# Side-chain replacements in a minibinder against a Deinococcus CBS domain protein

The site on this CBS domain-containing protein from Deinococcus poses a mixed chemical problem. Its helices present aliphatic side chains and a tryptophan alongside lysine, arginine, histidine and aspartate. A binder has to cover the nonpolar surface while accommodating polar groups that are costly to remove from water.

Target sequence: MLVHELMSAPAVVAPPSLSLPDAAHLMKSRGIRRLPVVDGSRLVGIVTDRDIREALPSKVSSLSPWEATTRLAAVSVQDVMRRSVLTTTADADARDAAHTLLHHRVGALPVIDDAGTVIGLLTVSDVLRDYARPAAAPGAPEARP

Starting binder, 63 residues: SNWDPFLVFFKILVLGYQEHIRRLEAKGVSPDAPEMVEARRKHANALAEYRAEKARFDARQAQ

Predicted structure:
Amino acid sequence: MLVHELMSAPAVVAPPSLSLPDAAHLMKSRGIRRLPVVDGSRLVGIVTDRDIREALPSKVSSLSPWEATTRLAAVSVQDVMRRSVLTTTADADARDAAHTLLHHRVGALPVIDDAGTVIGLLTVSDVLRDYARPAAAPGAPEARP
Amino acid sequence: SNWDPFLVFFKILVLGYQEHIRRLEAKGVSPDAPEMVEARRKHANALAEYRAEKARFDARQAQ
Repeated sequence: MLVHELMSAPAVVAPPSLSLPDAAHLMKSRGIRRLPVVDGSRLVGIVTDRDIREALPSKVSSLSPWEATTRLAAVSVQDVMRRSVLTTTADADARDAAHTLLHHRVGALPVIDDAGTVIGLLTVSDVLRDYARPAAAPGAPEARP
Repeated sequence: SNWDPFLVFFKILVLGYQEHIRRLEAKGVSPDAPEMVEARRKHANALAEYRAEKARFDARQAQ
């Protein structure tokens, strides 16, 4: 089983300059929790919904909503992203990629091609969804009749 | 189902962008000016996300 069989593709990515409010909206509107951060064609980091939530000021209760919004809008994904990003390839063995997720305690691996372009994302949920499938049931009965 | 961590985040943005719009109006900025259009777009996006997250939260409490 290969990574491309399980991965989410095409990848939804963010430029480094994307603001936190815009990144949060992108995640929610696309139903995703993680964004590879790409500068031109180069992967430079990964940002998660947790990273965005944790960017709330520790003293937000002492700020007006306008002050808090202004501060959040001035923060970009490059300011909060993780810069050390483990990756995989489309033709990698999916079990090896799953082991990488578990061993390094990361929730996702960007999938890159030979040029280093992000073409997909493999998540813990992608692996669990496949593990939970009934064995030997290709085209499991989605339509009964 | 998961708690969405964004409920507080989007509520802050809704209130903040609402105030931004009020300040632009007080300055006499046209409803059609690019900065007013952008402010209203950001407010609408935050409001839509807040409502969606609030609905998920309320559904979980009703279980």

All structures and binding changes described here are computed, and none is confirmed by measurement. Each step is compared with the reference, the best design up to that point.

## Step 1: L15K/E53V

The predicted effect of L15K/E53V on binding is neutral. In the binder's first helix, Lys15 rests against target Pro65 as leucine does, plausibly through its methylene groups. In the second helix, Val53 gives up the salt bridge from Glu53 to target Lys28. New contacts from binder Phe10 to target His25 and binder Tyr17 to target Trp66 may compensate. The starting design remains the reference.

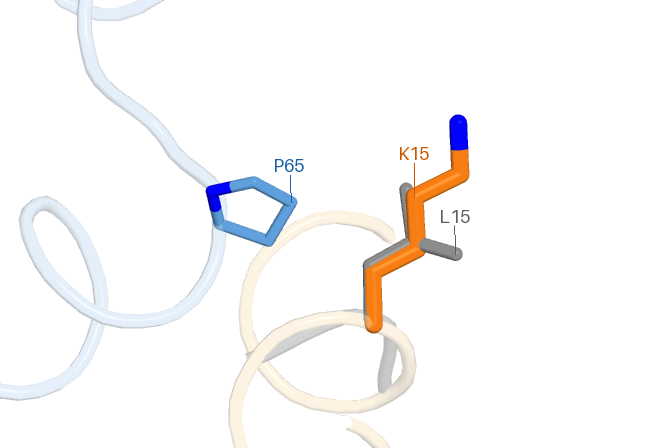
L15K beside target Pro65, with the old side chain gray, the new one orange and the target blue. Throughout, dashed lines are the polar contacts of just the one model drawn; only those that persist from model to model count as bonds in the text.

## Step 2: F10N/H20L

With F10N/H20L, predicted binding goes down. In the reference, binder Phe10 covers target Ala24 and Lys28, and binder His20 lies against target Trp66. The variant cannot be placed reliably, so its contacts are unknown. Exchanging a phenyl ring for a small amide plausibly costs nonpolar coverage, but either replacement could be responsible. Neither is kept.

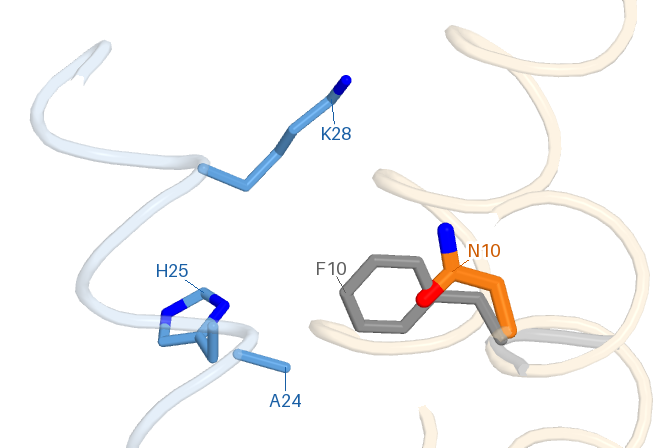
F10N with target Ala24, His25 and Lys28.

## Step 3: Y17H

The Y17H replacement compromises predicted affinity for the target and is dropped. Binder Tyr17, in the first helix, contacts target Thr69, whereas the histidine variant has no dependable binding geometry. The smaller, more polar ring may suit this position less well.

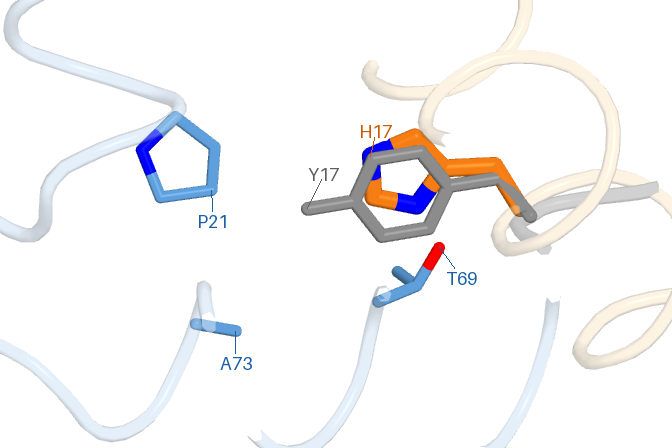
Y17H, laid onto the earlier design's pose, with target Pro21, Thr69 and Ala73.

## Step 4: D4N/F10L

With D4N/F10L in place, the binder is predicted to underperform the reference. Asn4 removes the charge with which the binder's N-terminal loop pairs with target Lys28, and Leu10 offers less surface than phenylalanine to target Ala24 and Lys28. The modelled placement is uncertain, and the two effects cannot be separated. The reference is unchanged.

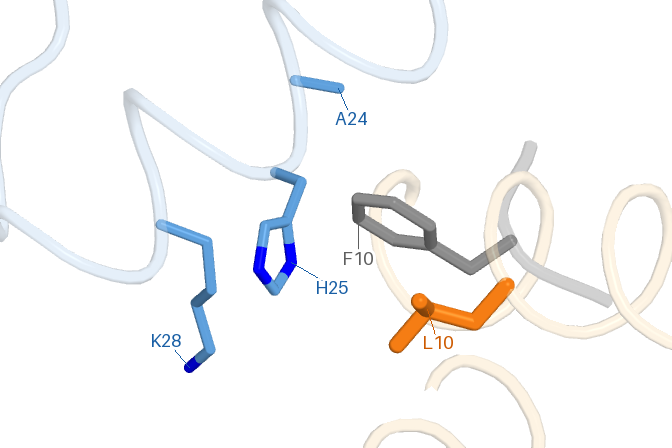
F10L with target Ala24, His25 and Lys28.

## Step 5: E49D/R56E

For the E49D/R56E variant, computed binding to the target improves greatly. Both positions lie in the binder's second helix. Arg56 holds a positive charge near target Lys28, and Glu56 turns that likely repulsion into a salt bridge. Binder Asp49 keeps the glutamate's hydrogen bond to target His25 and its contacts with His25 and Lys28, using a shorter side chain.

Elsewhere, binder Tyr17 reaches target Trp66, and binder Phe6 leaves target Lys28. The charge reversal is an attractive explanation, although this step does not isolate it. The variant becomes the reference.

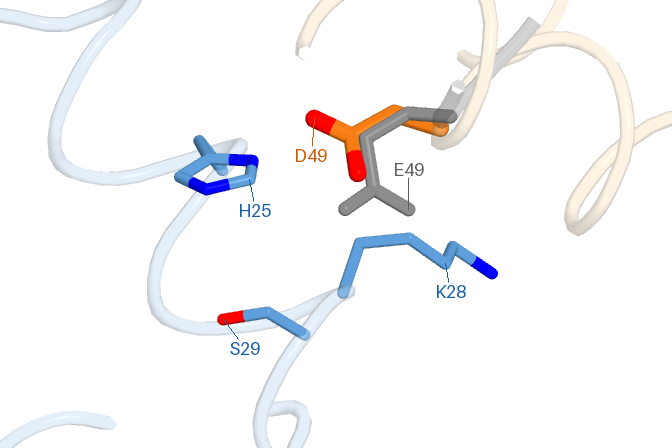
E49D with target His25, Lys28 and Ser29.

## Step 6: D49Y

The modelled effect of D49Y on binding is strongly negative. Tyrosine spreads across target His25, Lys28 and Ser29 but loses the hydrogen bond to His25, which also parts from binder Asn45. Broader contact appears to be a poor substitute for a compact carboxylate near lysine. The binder keeps Asp49.

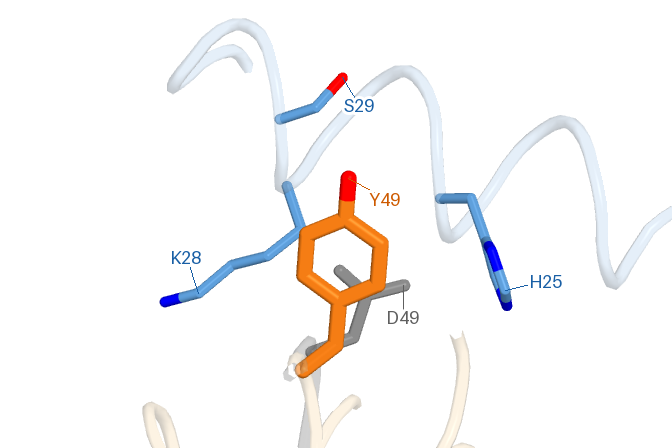
D49Y with target His25, Lys28 and Ser29.

## Step 7: Y17R/E53P

With Y17R/E53P, computed binding falls. Binder Tyr17 lies against target Trp66 and Thr69, while Arg17 only grazes target Pro21 and Thr69. Binder Pro53 forfeits the salt bridge to target Lys28 and, lacking a backbone amide hydrogen, may distort the second helix. The binder shifts, and its Asp4 pairs with target Lys28 in place of its Glu56. Both replacements are discarded.

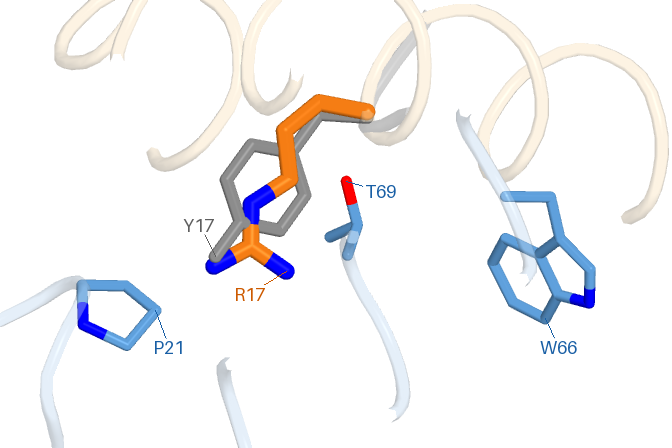
Y17R with target Pro21, Trp66 and Thr69.

## Step 8: D49Q

The D49Q replacement severely compromises predicted affinity and is not kept. Glutamine preserves the hydrogen bond to target His25 and the contacts with His25 and Lys28, so the contacts do not explain the loss. The missing negative charge, the extra length or both may matter.

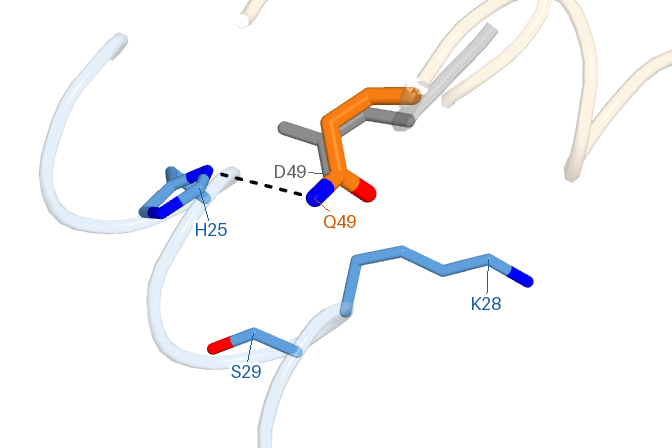
D49Q with target His25, Lys28 and Ser29.

## Step 9: N45Q

With N45Q in place, the binder is predicted to outperform the reference. Both amides touch target His25 from the second helix, and no new contact accounts for the gain. The added methylene may let glutamine settle more comfortably against the ring. Gln45 is carried forward.

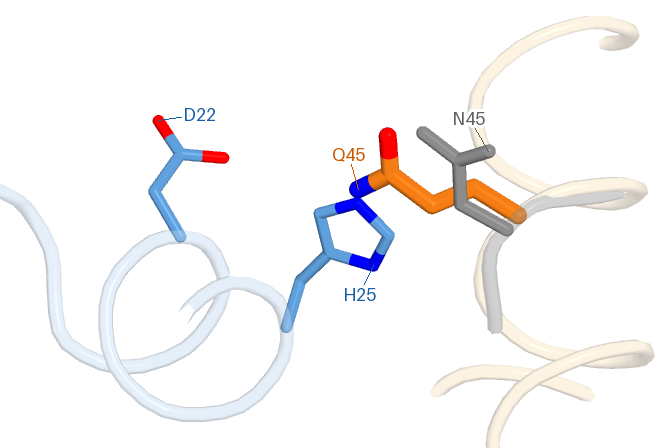
N45Q with target Asp22 and His25.

## Step 10: E19Q

For the E19Q variant, predicted binding persists essentially unchanged. Either side chain at this first-helix position lies against target Trp66 and hydrogen-bonds to its backbone, suggesting that the charge is dispensable. Binder Arg23 loses contact with the same tryptophan at no evident net cost. The reference keeps Glu19.

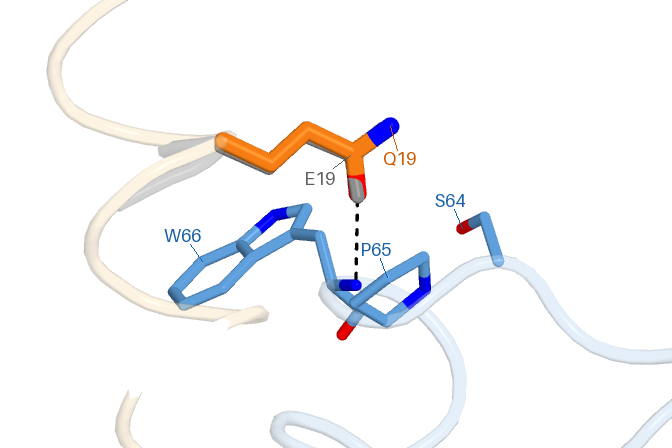
E19Q with target Ser64, Pro65 and Trp66.

## Step 11: F6L/A52S

The computed effect of F6L/A52S on binding is positive. Early in the first helix, binder Phe6 contacts target Ala24, Met27, Asp49 and Ile52. The smaller Leu6 retains target Asp49 and Ile52, and neighbouring binder Pro5 gains target Arg50.

In the second helix, Ser52 keeps the alanine's contact with target Lys28 and adds a hydrogen bond to it. The gain could reflect an easier fit at position 6, the new hydroxyl or both. The pair enters the reference.

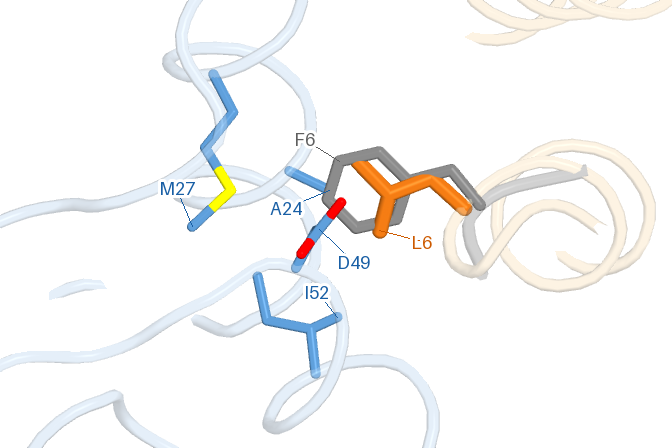
F6L with target Ala24, Met27, Asp49 and Ile52.

## Step 12: Y17L

With Y17L, predicted binding stays about level. Leucine only brushes target Trp66, whereas tyrosine rests on both Trp66 and Thr69. Packing also lapses between binder Leu13 and target Thr69, and between binder Ser52 and target Lys28. Taken with the histidine and arginine variants, this suggests that hydrophobic character matters more here than particular contacts. Tyr17 stays.

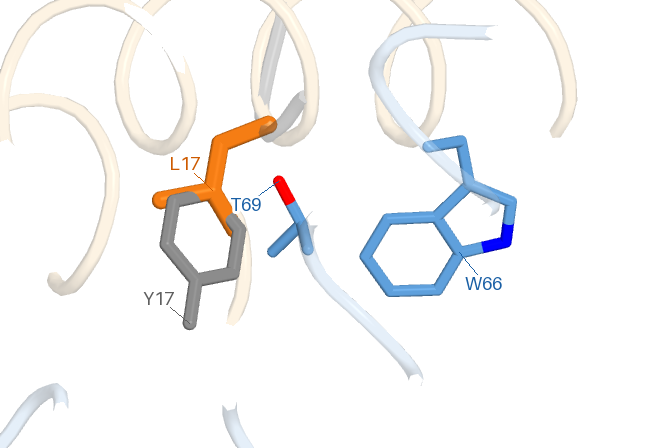
Y17L with target Trp66 and Thr69.

## Step 13: D49W

The D49W replacement sharply reduces modelled affinity and is dropped. Tryptophan still hydrogen-bonds to target His25, touches Lys28 and extends to Ser29. However, binder Glu56 loses a salt bridge to target Arg33, binder Ser52 loses its packing against target Lys28, and binder Leu6 trades target Ile52 for Ala24. A bulky, neutral ring seems to unsettle the interface, despite a new hydrogen bond from binder Arg23 to target Ser64.

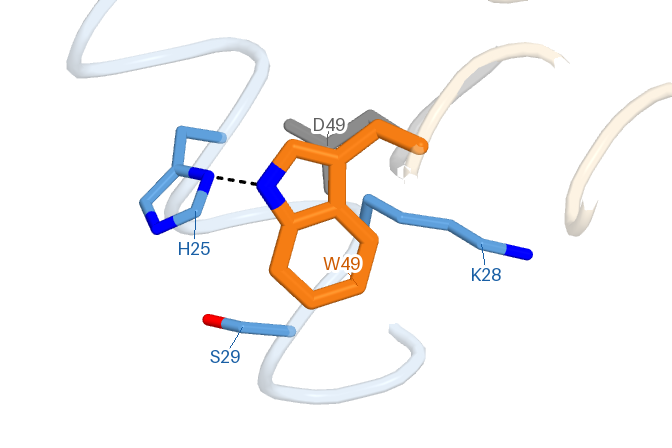
D49W with target His25, Lys28 and Ser29.

## Step 14: L6F/F10W

With L6F/F10W in place, the binder is expected to fall far below the reference. Trp10 covers target Ala24 and Lys28 as phenylalanine does, but the restored Phe6 meets target Arg53 instead of target Asp49 and Ile52. Binder Trp3 and Pro5 both leave target Arg50, and Pro5 also leaves target Asp49. The two larger side chains may crowd this end of the helix, outweighing contacts gained by binder Ile12 and Gln45. Neither is kept.

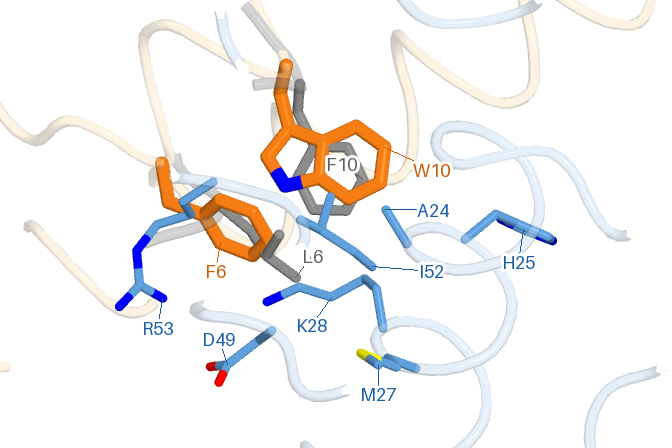
L6F/F10W with target Ala24, His25, Met27, Lys28, Asp49, Ile52 and Arg53.

## Step 15: D49P

For the D49P variant, predicted binding deteriorates. Proline still touches target Lys28 but loses both the hydrogen bond and the packing with target His25. It also lacks charge and may strain the helix. The penalty is milder than with tryptophan, consistent with bulk carrying a cost of its own. Binder Asp49 remains.

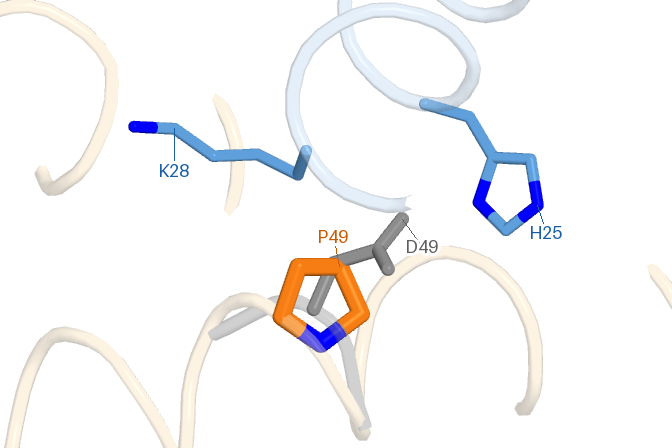
D49P with target His25 and Lys28.

## Step 16: E19Q/H20Y

The predicted effect of E19Q/H20Y on binding is neutral. Binder Gln19 maintains the hydrogen bond to the backbone of target Trp66, and Tyr20 lies against that residue as histidine does, while binder Arg23 again loses touch with it. This region appears tolerant of conservative exchanges. The reference stands.

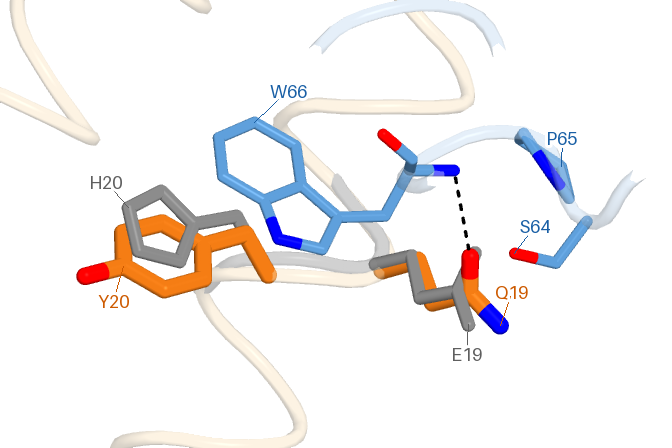
E19Q/H20Y with target Ser64, Pro65 and Trp66.

## The final design and what the target wants

The best design carries F6L/N45Q/E49D/A52S/R56E. It is predicted to bind far better than the start, and its interface is modelled with confidence.

Final sequence: SNWDPLLVFFKILVLGYQEHIRRLEAKGVSPDAPEMVEARRKHAQALADYRSEKAEFDARQAQ

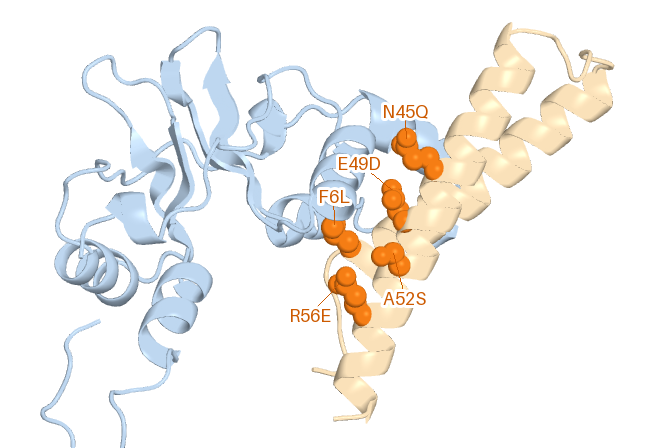
The final complex, with the target pale blue, the binder pale orange and the side chains that differ from the start as orange spheres.

The predictions favor a hydrophobic face on the binder's first helix. Binder Phe9 sits among target Leu20, Pro21, Ala24, Ile52, Leu56 and Leu72, supported by binder Ile12 and Leu13, although none of these three is varied. Leucine at 6 and phenylalanine at 10 are the preferred combination, on evidence from paired replacements only. Position 17 accepts tyrosine or leucine, and positions 19 and 20 tolerate similar side chains beside target Trp66.

On the second helix, the predictions favor acidic and hydrogen-bonding groups facing target His25, Lys28 and Arg33: glutamine at 45, aspartate at 49, serine at 52 and glutamates at 53 and 56. The clearest preference is for the short carboxylate at binder position 49, where every neutral substitute lowers predicted binding.

The predictions disfavor histidine at 17 and, less certainly because the replacements come in pairs, arginine at 17 or 56, proline at 53, and simultaneous enlargement of positions 6 and 10.